Point mutations in a nanobody designed against a Mu-like prophage FluMu N-terminal domain-containing protein

The target was a bacterial Mu-like prophage FluMu N-terminal domain-containing protein.

Target sequence: MAKELVKLKALGRIDYNGGVYIPGTEEDTFDCDPVEASRLKELGVAVDAVAAQVAPPPPPGPTAAALEAQKQKDLELQAQNDLLAKIAEAATREEIHDLLPESEPVDADFSARLTAAFQTRLAELEA

Starting nanobody, numbered sequentially rather than by an antibody scheme: QVQLVESGGGLVQPGGSLRLSCAASGFTFSRYAMSWVRQAPGEGFEWVSSITWFGFTIDGDSAKGRFTTSRDDAKNTLYLQMSNLQPEDTGVYYCATLGGRRRLGGGSSWGQGTQVTVSS

The predicted pose of the binder on its target:
Amino acid sequence: MAKELVKLKALGRIDYNGGVYIPGTEEDTFDCDPVEASRLKELGVAVDAVAAQVAPPPPPGPTAAALEAQKQKDLELQAQNDLLAKIAEAATREEIHDLLPESEPVDADFSARLTAAFQTRLAELEA
Amino acid sequence: QVQLVESGGGLVQPGGSLRLSCAASGFTFSRYAMSWVRQAPGEGFEWVSSITWFGFTIDGDSAKGRFTTSRDDAKNTLYLQMSNLQPEDTGVYYCATLGGRRRLGGGSSWGQGTQVTVSS
Repeated sequence: MAKELVKLKALGRIDYNGGVYIPGTEEDTFDCDPVEASRLKELGVAVDAVAAQVAPPPPPGPTAAALEAQKQKDLELQAQNDLLAKIAEAATREEIHDLLPESEPVDADFSARLTAAFQTRLAELEA
Repeated sequence: QVQLVESGGGLVQPGGSLRLSCAASGFTFSRYAMSWVRQAPGEGFEWVSSITWFGFTIDGDSAKGRFTTSRDDAKNTLYLQMSNLQPEDTGVYYCATLGGRRRLGGGSSWGQGTQVTVSS
């Protein structure tokens, strides 16, 4: 009678016709009669296994954690630029020495910019 | 567990030379700025020089033109080559990380020092 089945992919655990279908396993697709397939899709627990070419969901908006992370990154960049400016304006070897970090920065781009700023200003003060 | 061990001090006549060494362990030496500081008898500490992790030196006024600071990262060793020594250079010479230098008189970021005496 109803011989044309619909192939579905489970989005949650589905028990159907004595089978158990669990998403993310090798057995997460199954054949289903069209009426029940429509019901499972309407419930949001399965989709057509013939890869529905839906657009990806839009990215979520920024979370509070993501906004705080961006704020901290902006503060760090400002602090880096402030230090580079202070180095460029240093009038004495002692001021340069007081601005020097104890150790190499882990951020390679900042480390290179810092090194160049120190080398340039020290050369200017020795001239 | 930071260790800094100075050596190479001694008695020398005015105009003489000495080479100090500082053996470092317990940290990644090549990533740190290092300093030499000294203390004359009855005096406070005086910054002698610093050297960056990229090999550039910043000399204090007492060292400029007479002392050369260097490092060998493969040997975890800091050096101070002193020349044309004068009696006012007499004192105990300490090796420090830059942070230890900024906390003068304290911390495990200092060595025990090596005595330099310049006397006729």

All structures and effects on binding described here were computed, and none was measured.

1. Under G100S, the predicted interface was neither stronger nor weaker than that of the starting design, which remained the baseline. Gly100, in the binder's CDR3, had no lasting contact with the target, and serine formed none either. The added hydroxyl apparently had no target partner within reach.

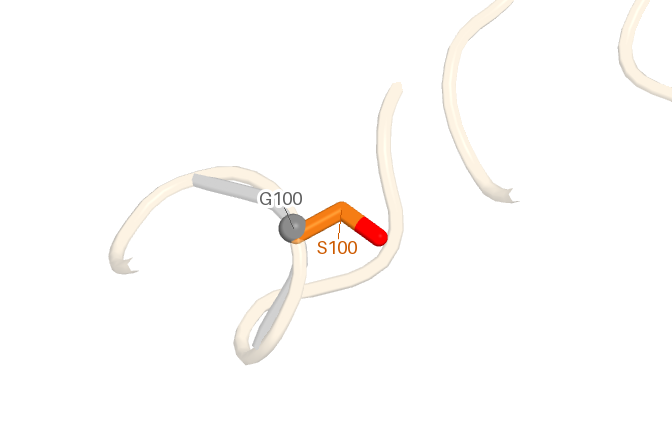
The G100S site, with the old residue in gray and the new one in orange; target residues, blue in close-ups, are too distant to be drawn here. Only one of the repeated predictions is pictured each time, with dashes for its possible hydrogen bonds; the text counts only contacts that most of the models share.

2. Introducing F54L into the binder decreased its predicted affinity, and the mutation was dropped. Phe54 of CDR2 had rested against Thr115, Phe118 and Gln119 on a target helix, whereas leucine reached only Thr115. Elsewhere, binder Phe56 met target Phe118, binder Lys64 met target Arg93, and binder Asp61 no longer lay near the like-charged target Glu94. Branched leucine may have fitted this surface poorly, although the lost contacts alone did not establish the cause.

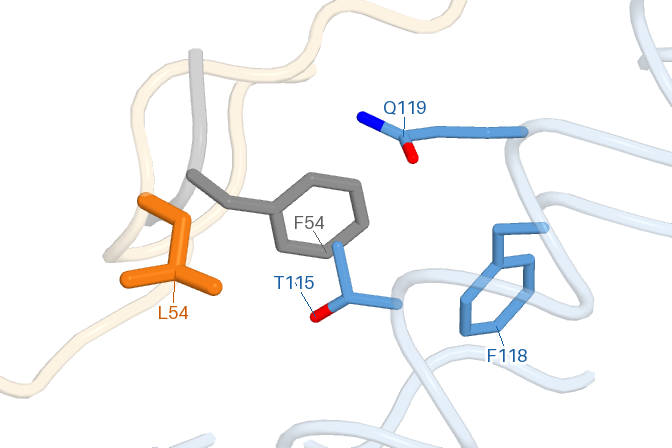
F54L beside target Thr115, Phe118 and Gln119.

3. Against the target, R103S made for an essentially unchanged binder in the prediction, so the baseline stood. Arg103 of CDR3 had only grazed target Glu102, and serine had no persistent contact, while binder Ala33 gained one with target Leu100. Despite their opposite charges, the arginine and glutamate seemed to gain little from their loose association.

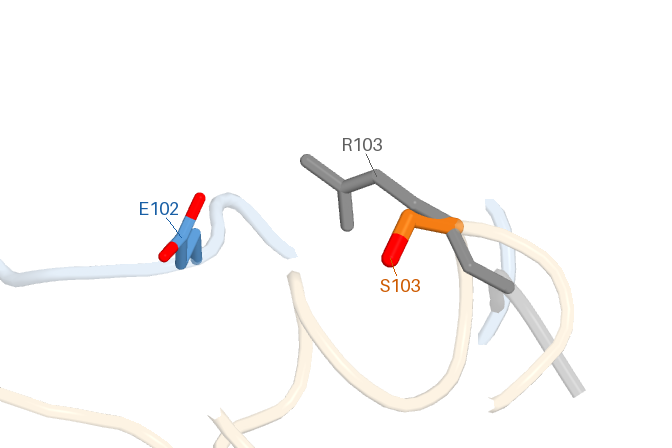
R103S with target Glu102.

4. Relative to the baseline, G99S was predicted to leave binding about the same and was not kept. Like glycine, serine at this CDR3 position merely brushed target Glu102. Binder Ala33 gained contact with target Leu100, but binder Arg101 left target His97, and binder Arg102 lost its hydrogen bonds to the backbone of His97 and Asp98. These arginine contacts were probably either minor or offset by the gain.

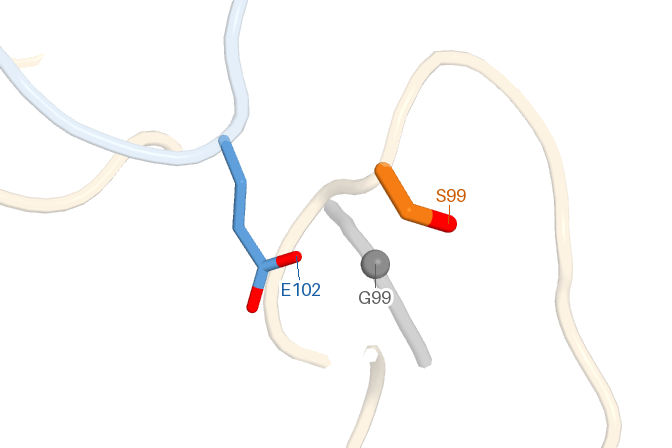
G99S near target Glu102.

5. In the R103M mutant, modelled recognition of the target was about equal to that of the baseline, which was retained. Methionine, long but uncharged, gave up the marginal contact with target Glu102. The neighboring binder Arg102 also lost its hydrogen bonds to the target backbone at His97, Asp98 and Leu100. Because nothing replaced them, these bonds appeared dispensable.

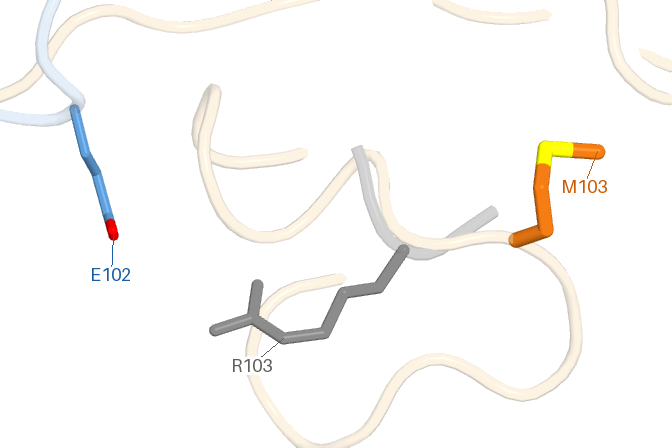
R103M shown with target Glu102.

6. With G99K, the computed interface became neither stronger nor weaker, and glycine was kept. In place of a glancing contact with target Glu102, Lys99 hydrogen-bonded to that residue through its own backbone and also bonded to the backbone of target Asp98. Binder Arg102 again lost its bonds to target His97, Asp98 and Leu100. CDR3 thus seemed to exchange one set of polar contacts for another without net benefit.

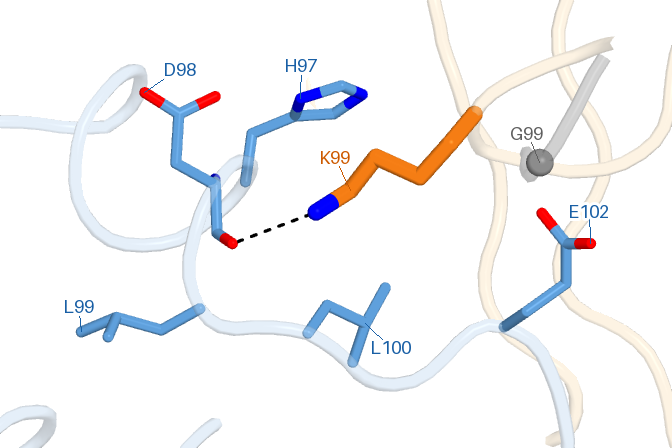
G99K alongside target His97, Asp98, Leu99, Leu100 and Glu102.

7. Introducing F56Y left the binder's predicted affinity much as it was, and the mutation was not adopted. Phe56 of CDR2 lay against target Gln119; tyrosine preserved that contact and also reached target Leu122. The like-charge approach of binder Asp61 to target Glu94 disappeared as well. Both changes looked favorable, yet together they brought no evident advantage.

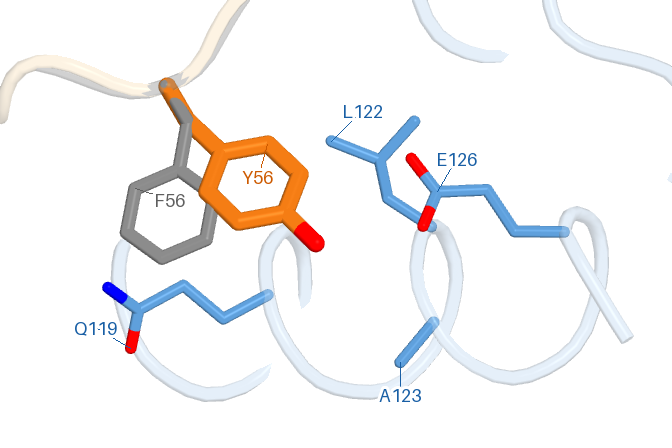
F56Y with target Gln119, Leu122, Ala123 and Glu126.

8. S50N made for a worse predicted binder and was discarded. Ser50 of CDR2 had formed a hydrogen bond with target His97, whereas asparagine touched the histidine without bonding to it. Binder Trp53 also lost contact with target Leu100. Hydrogen bonds depend on distance and angle, and the larger amide, although polar, probably could not reproduce the geometry of the short serine hydroxyl.

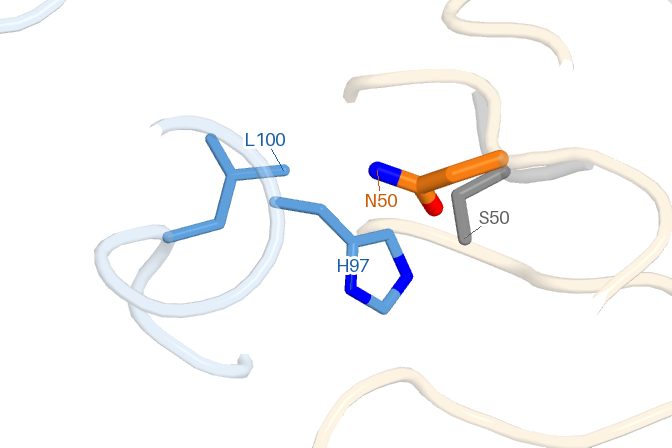
S50N next to target His97 and Leu100.

9. Against the baseline, L98Y was predicted to give a poorer binder, so leucine stayed. Leu98 of CDR3 had nestled among target His97, Leu100 and Glu102, but tyrosine retained only His97. Binder Arg102 lost its bonds to the backbone of target His97 and Leu100, and binder Arg101 gained contact with target Glu94. Since the Arg102 bonds had been lost before without penalty, the likelier cause was a poor fit of the long, rigid ring in a space suited to leucine.

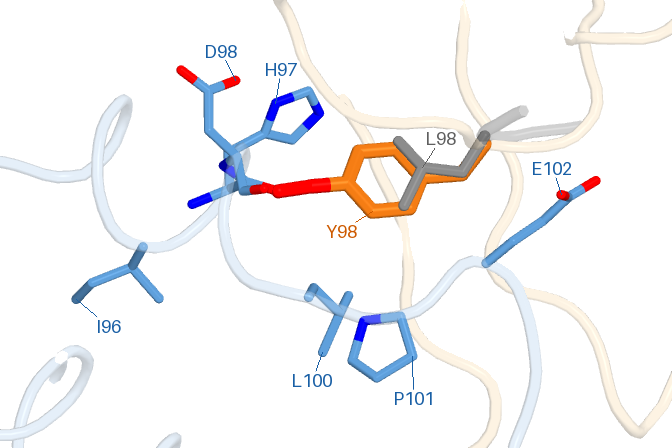
L98Y among target Ile96, His97, Asp98, Leu100, Pro101 and Glu102.

10. In the A33S mutant, computed recognition of the target roughly matched the baseline, and alanine was retained. This CDR1 residue kept its hydrogen bond with target Glu102, as was reasonable for a bond joining backbone to backbone. Target Leu100 lost contact with binder Trp53 and gained it with binder Ile58. The hydroxyl appeared to be tolerated but found no target partner of its own.

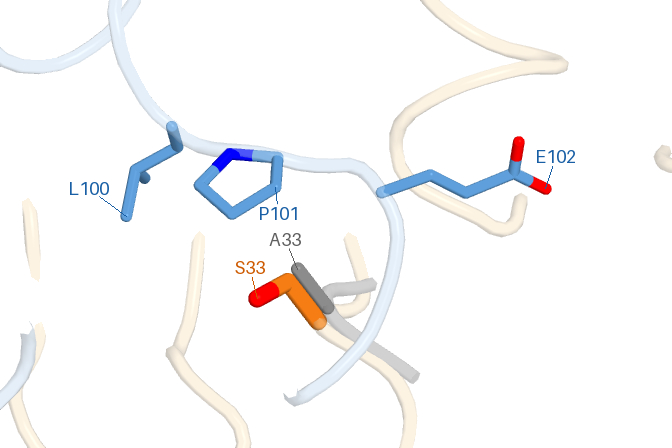
A33S with target Leu100, Pro101 and Glu102.

11. Under F54A, the predicted interface became stronger, and this mutant became the baseline. Alanine kept no lasting contact with the target, giving up those of the ring with Thr115, Phe118 and Gln119. Binder Phe56 gained contact with target Phe118, and binder Asp61 was no longer close to target Glu94. Both shifts had also accompanied the unfavorable F54L, so the contacts did not explain the gain. Possibly, removing bulk let CDR2 settle in a way that neither phenylalanine nor leucine allowed.

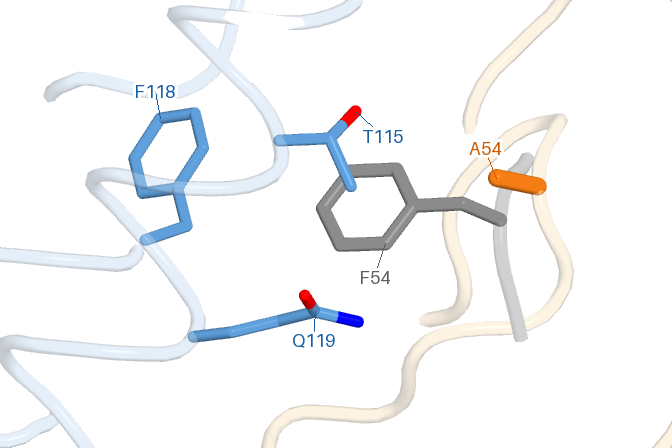
F54A opposite target Thr115, Phe118 and Gln119.

12. Introducing I58T into the F54A baseline sharply decreased its predicted affinity, and the mutation was rejected. In that baseline, Ile58 of CDR2 sat against target His97, Leu100 and Leu122. The mutant could not be placed reliably on the target, so its contacts were unknown. A plausible reason was the cost of burying a hydroxyl beside the target leucines, whose side chains could not replace its hydrogen bonds to water.

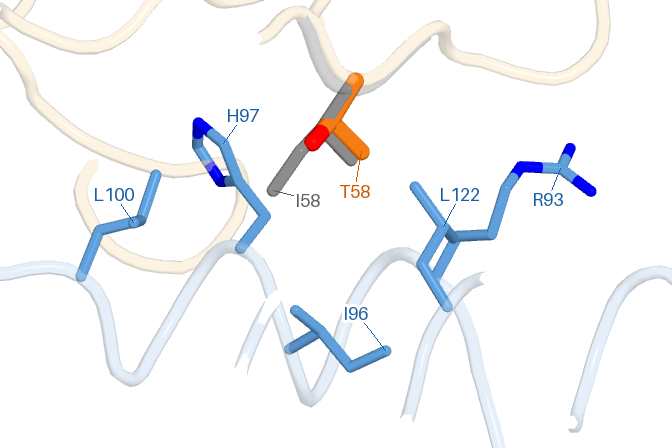
I58T, superimposed on the baseline pose, with target Arg93, Ile96, His97, Leu100 and Leu122.

13. On the F54A background, G100S made for a binder of about the same predicted strength and was not carried forward. Neither glycine nor serine engaged the target consistently, and a new contact between binder Lys64 and target Arg93 had no discernible effect. The position again behaved as though it lay outside the interface.

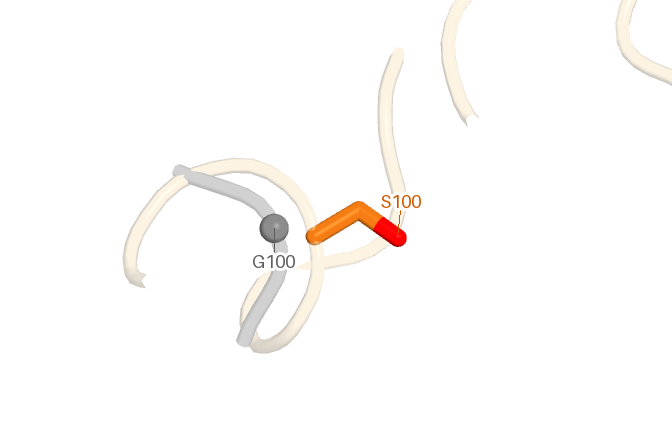
G100S on the F54A background, with no target residue near enough to be drawn.

14. Compared with the baseline, I58V was predicted to leave binding essentially unchanged, and isoleucine was kept. The shorter valine touched target Arg93 instead of His97, Leu100 and Leu122. Valine and threonine have nearly the same shape, with a methyl in one where the other has a hydroxyl. Their contrasting outcomes suggested that polarity, more than reduced size, had caused the large loss with I58T.

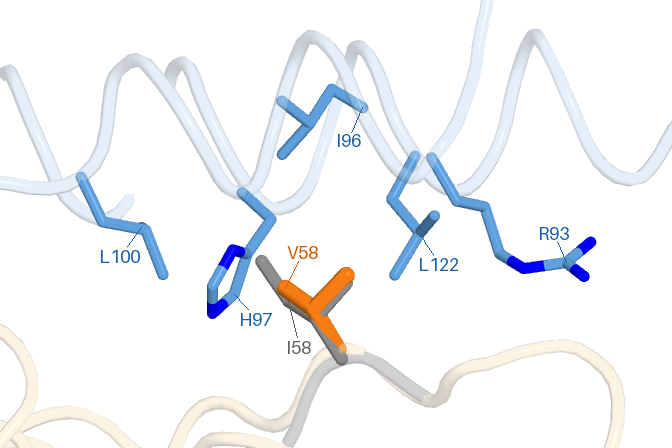
I58V among target Arg93, Ile96, His97, Leu100 and Leu122.

15. In the Y32F mutant, predicted recognition was on a par with the baseline, which stayed in place. Either ring at this CDR1 position leaned on target Ser103, although binder Arg101 lost contact with target His97 in the mutant. The tyrosine hydroxyl therefore seemed unnecessary for the interaction.

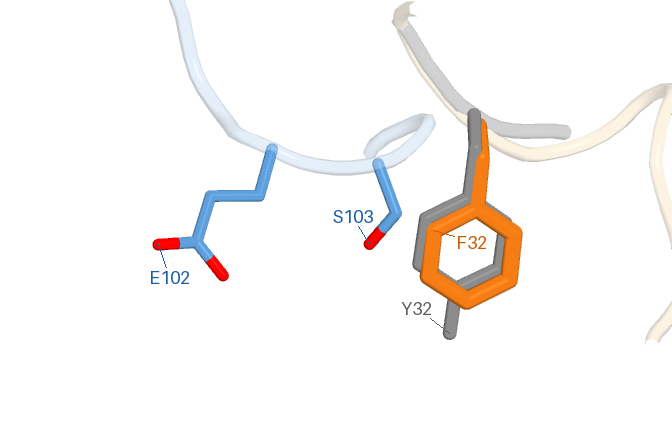
Y32F beside target Glu102 and Ser103.

16. Under T52W, the modelled interface became weaker, and threonine was retained. Thr52 of CDR2 touched target Leu100; tryptophan kept that contact and extended to target Phe118. The wider contact did not account for the decline. The bulky indole may have crowded a region where binder Trp53, Ile58 and Leu98 already converged on target Leu100.

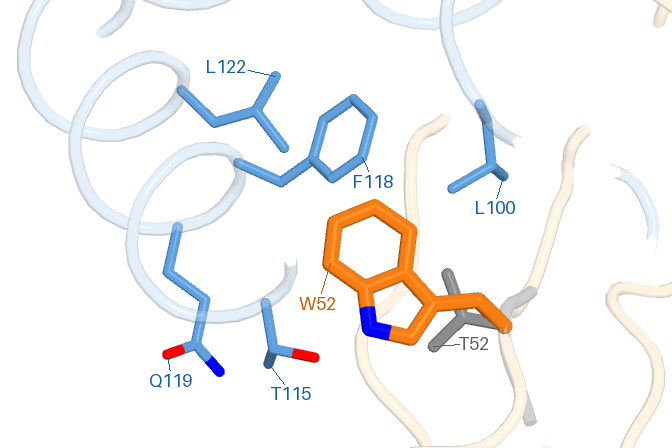
T52W with target Leu100, Thr115, Phe118, Gln119 and Leu122.

17. Introducing F56V increased the binder's predicted affinity, and the mutation joined F54A in the baseline. Phe56 had spanned target Phe118, Gln119 and Leu122, whereas valine touched only Gln119. Meanwhile, binder Ile58 and Lys64 both gained contact with target Arg93. A smaller side chain facing the Gln119 helix may have allowed CDR2 and the adjoining framework to sit better against Arg93, an adjustment that the equally aromatic tyrosine would not have offered.

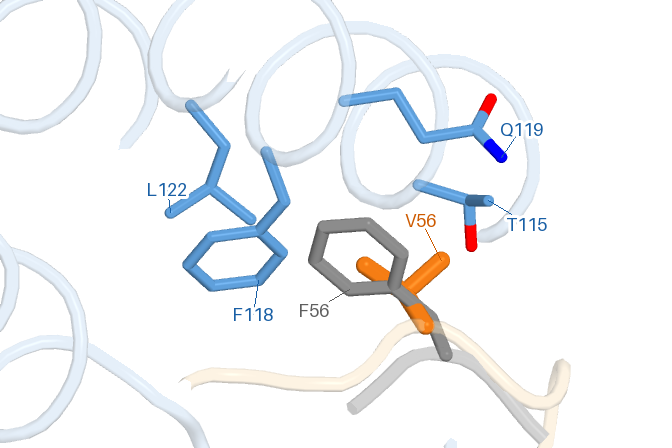
F56V facing target Thr115, Phe118, Gln119 and Leu122.

The best design overall was F54A/F56V. It was predicted to bind far better than the starting nanobody, and its interface was modelled with confidence.

Final sequence: QVQLVESGGGLVQPGGSLRLSCAASGFTFSRYAMSWVRQAPGEGFEWVSSITWAGVTIDGDSAKGRFTTSRDDAKNTLYLQMSNLQPEDTGVYYCATLGGRRRLGGGSSWGQGTQVTVSS

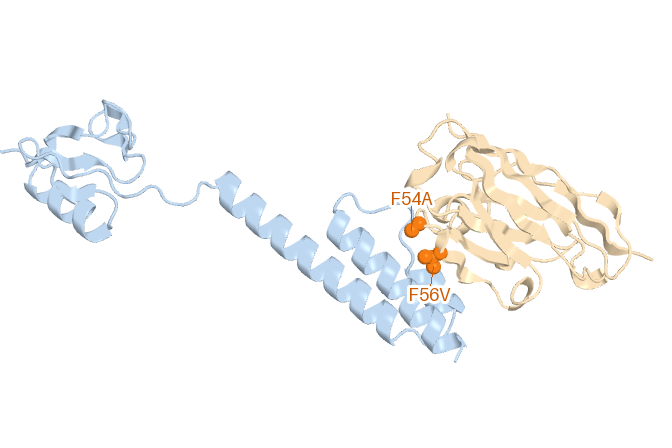
The whole final complex, with the target in pale blue, the binder in pale orange and the F54A/F56V side chains as orange spheres.

Taken together, the predictions favored a binder fitted closely around target His97 and Leu100. In the final complex, binder Ser50 hydrogen-bonded to His97, which also contacted binder Trp47, Ile58, Leu98 and Arg101, while binder Ala33, Thr52, Trp53 and Leu98 surrounded Leu100. On one side, binder Arg31 and Ala33 paired backbone to backbone with Glu104 and Glu102 of the target loop, Arg31 added a salt bridge to Glu104, and Trp53 lay along the same loop. On the other, framework Asp61 and Lys64 formed salt bridges with target Arg93 and Glu126, respectively. Arg31, Trp47, Trp53, Asp61 and Lys64 were never mutated, so their importance was inferred from the structure alone.

Among the binder positions tested, the predictions favored a short hydrogen-bonding serine at 50, a compact threonine at 52, a nonpolar isoleucine or valine at 58, and leucine at 98. Facing the target helix that carries Phe118 and Gln119, they favored alanine at 54 and valine at 56 over aromatic rings, even though the rings touched more of the target. The mutations tried at 32, 33, 99, 100 and 103 made little difference. The choices to avoid were asparagine at 50, leucine at 54, large aromatics at 52 or 98 and, above all, polar threonine at 58.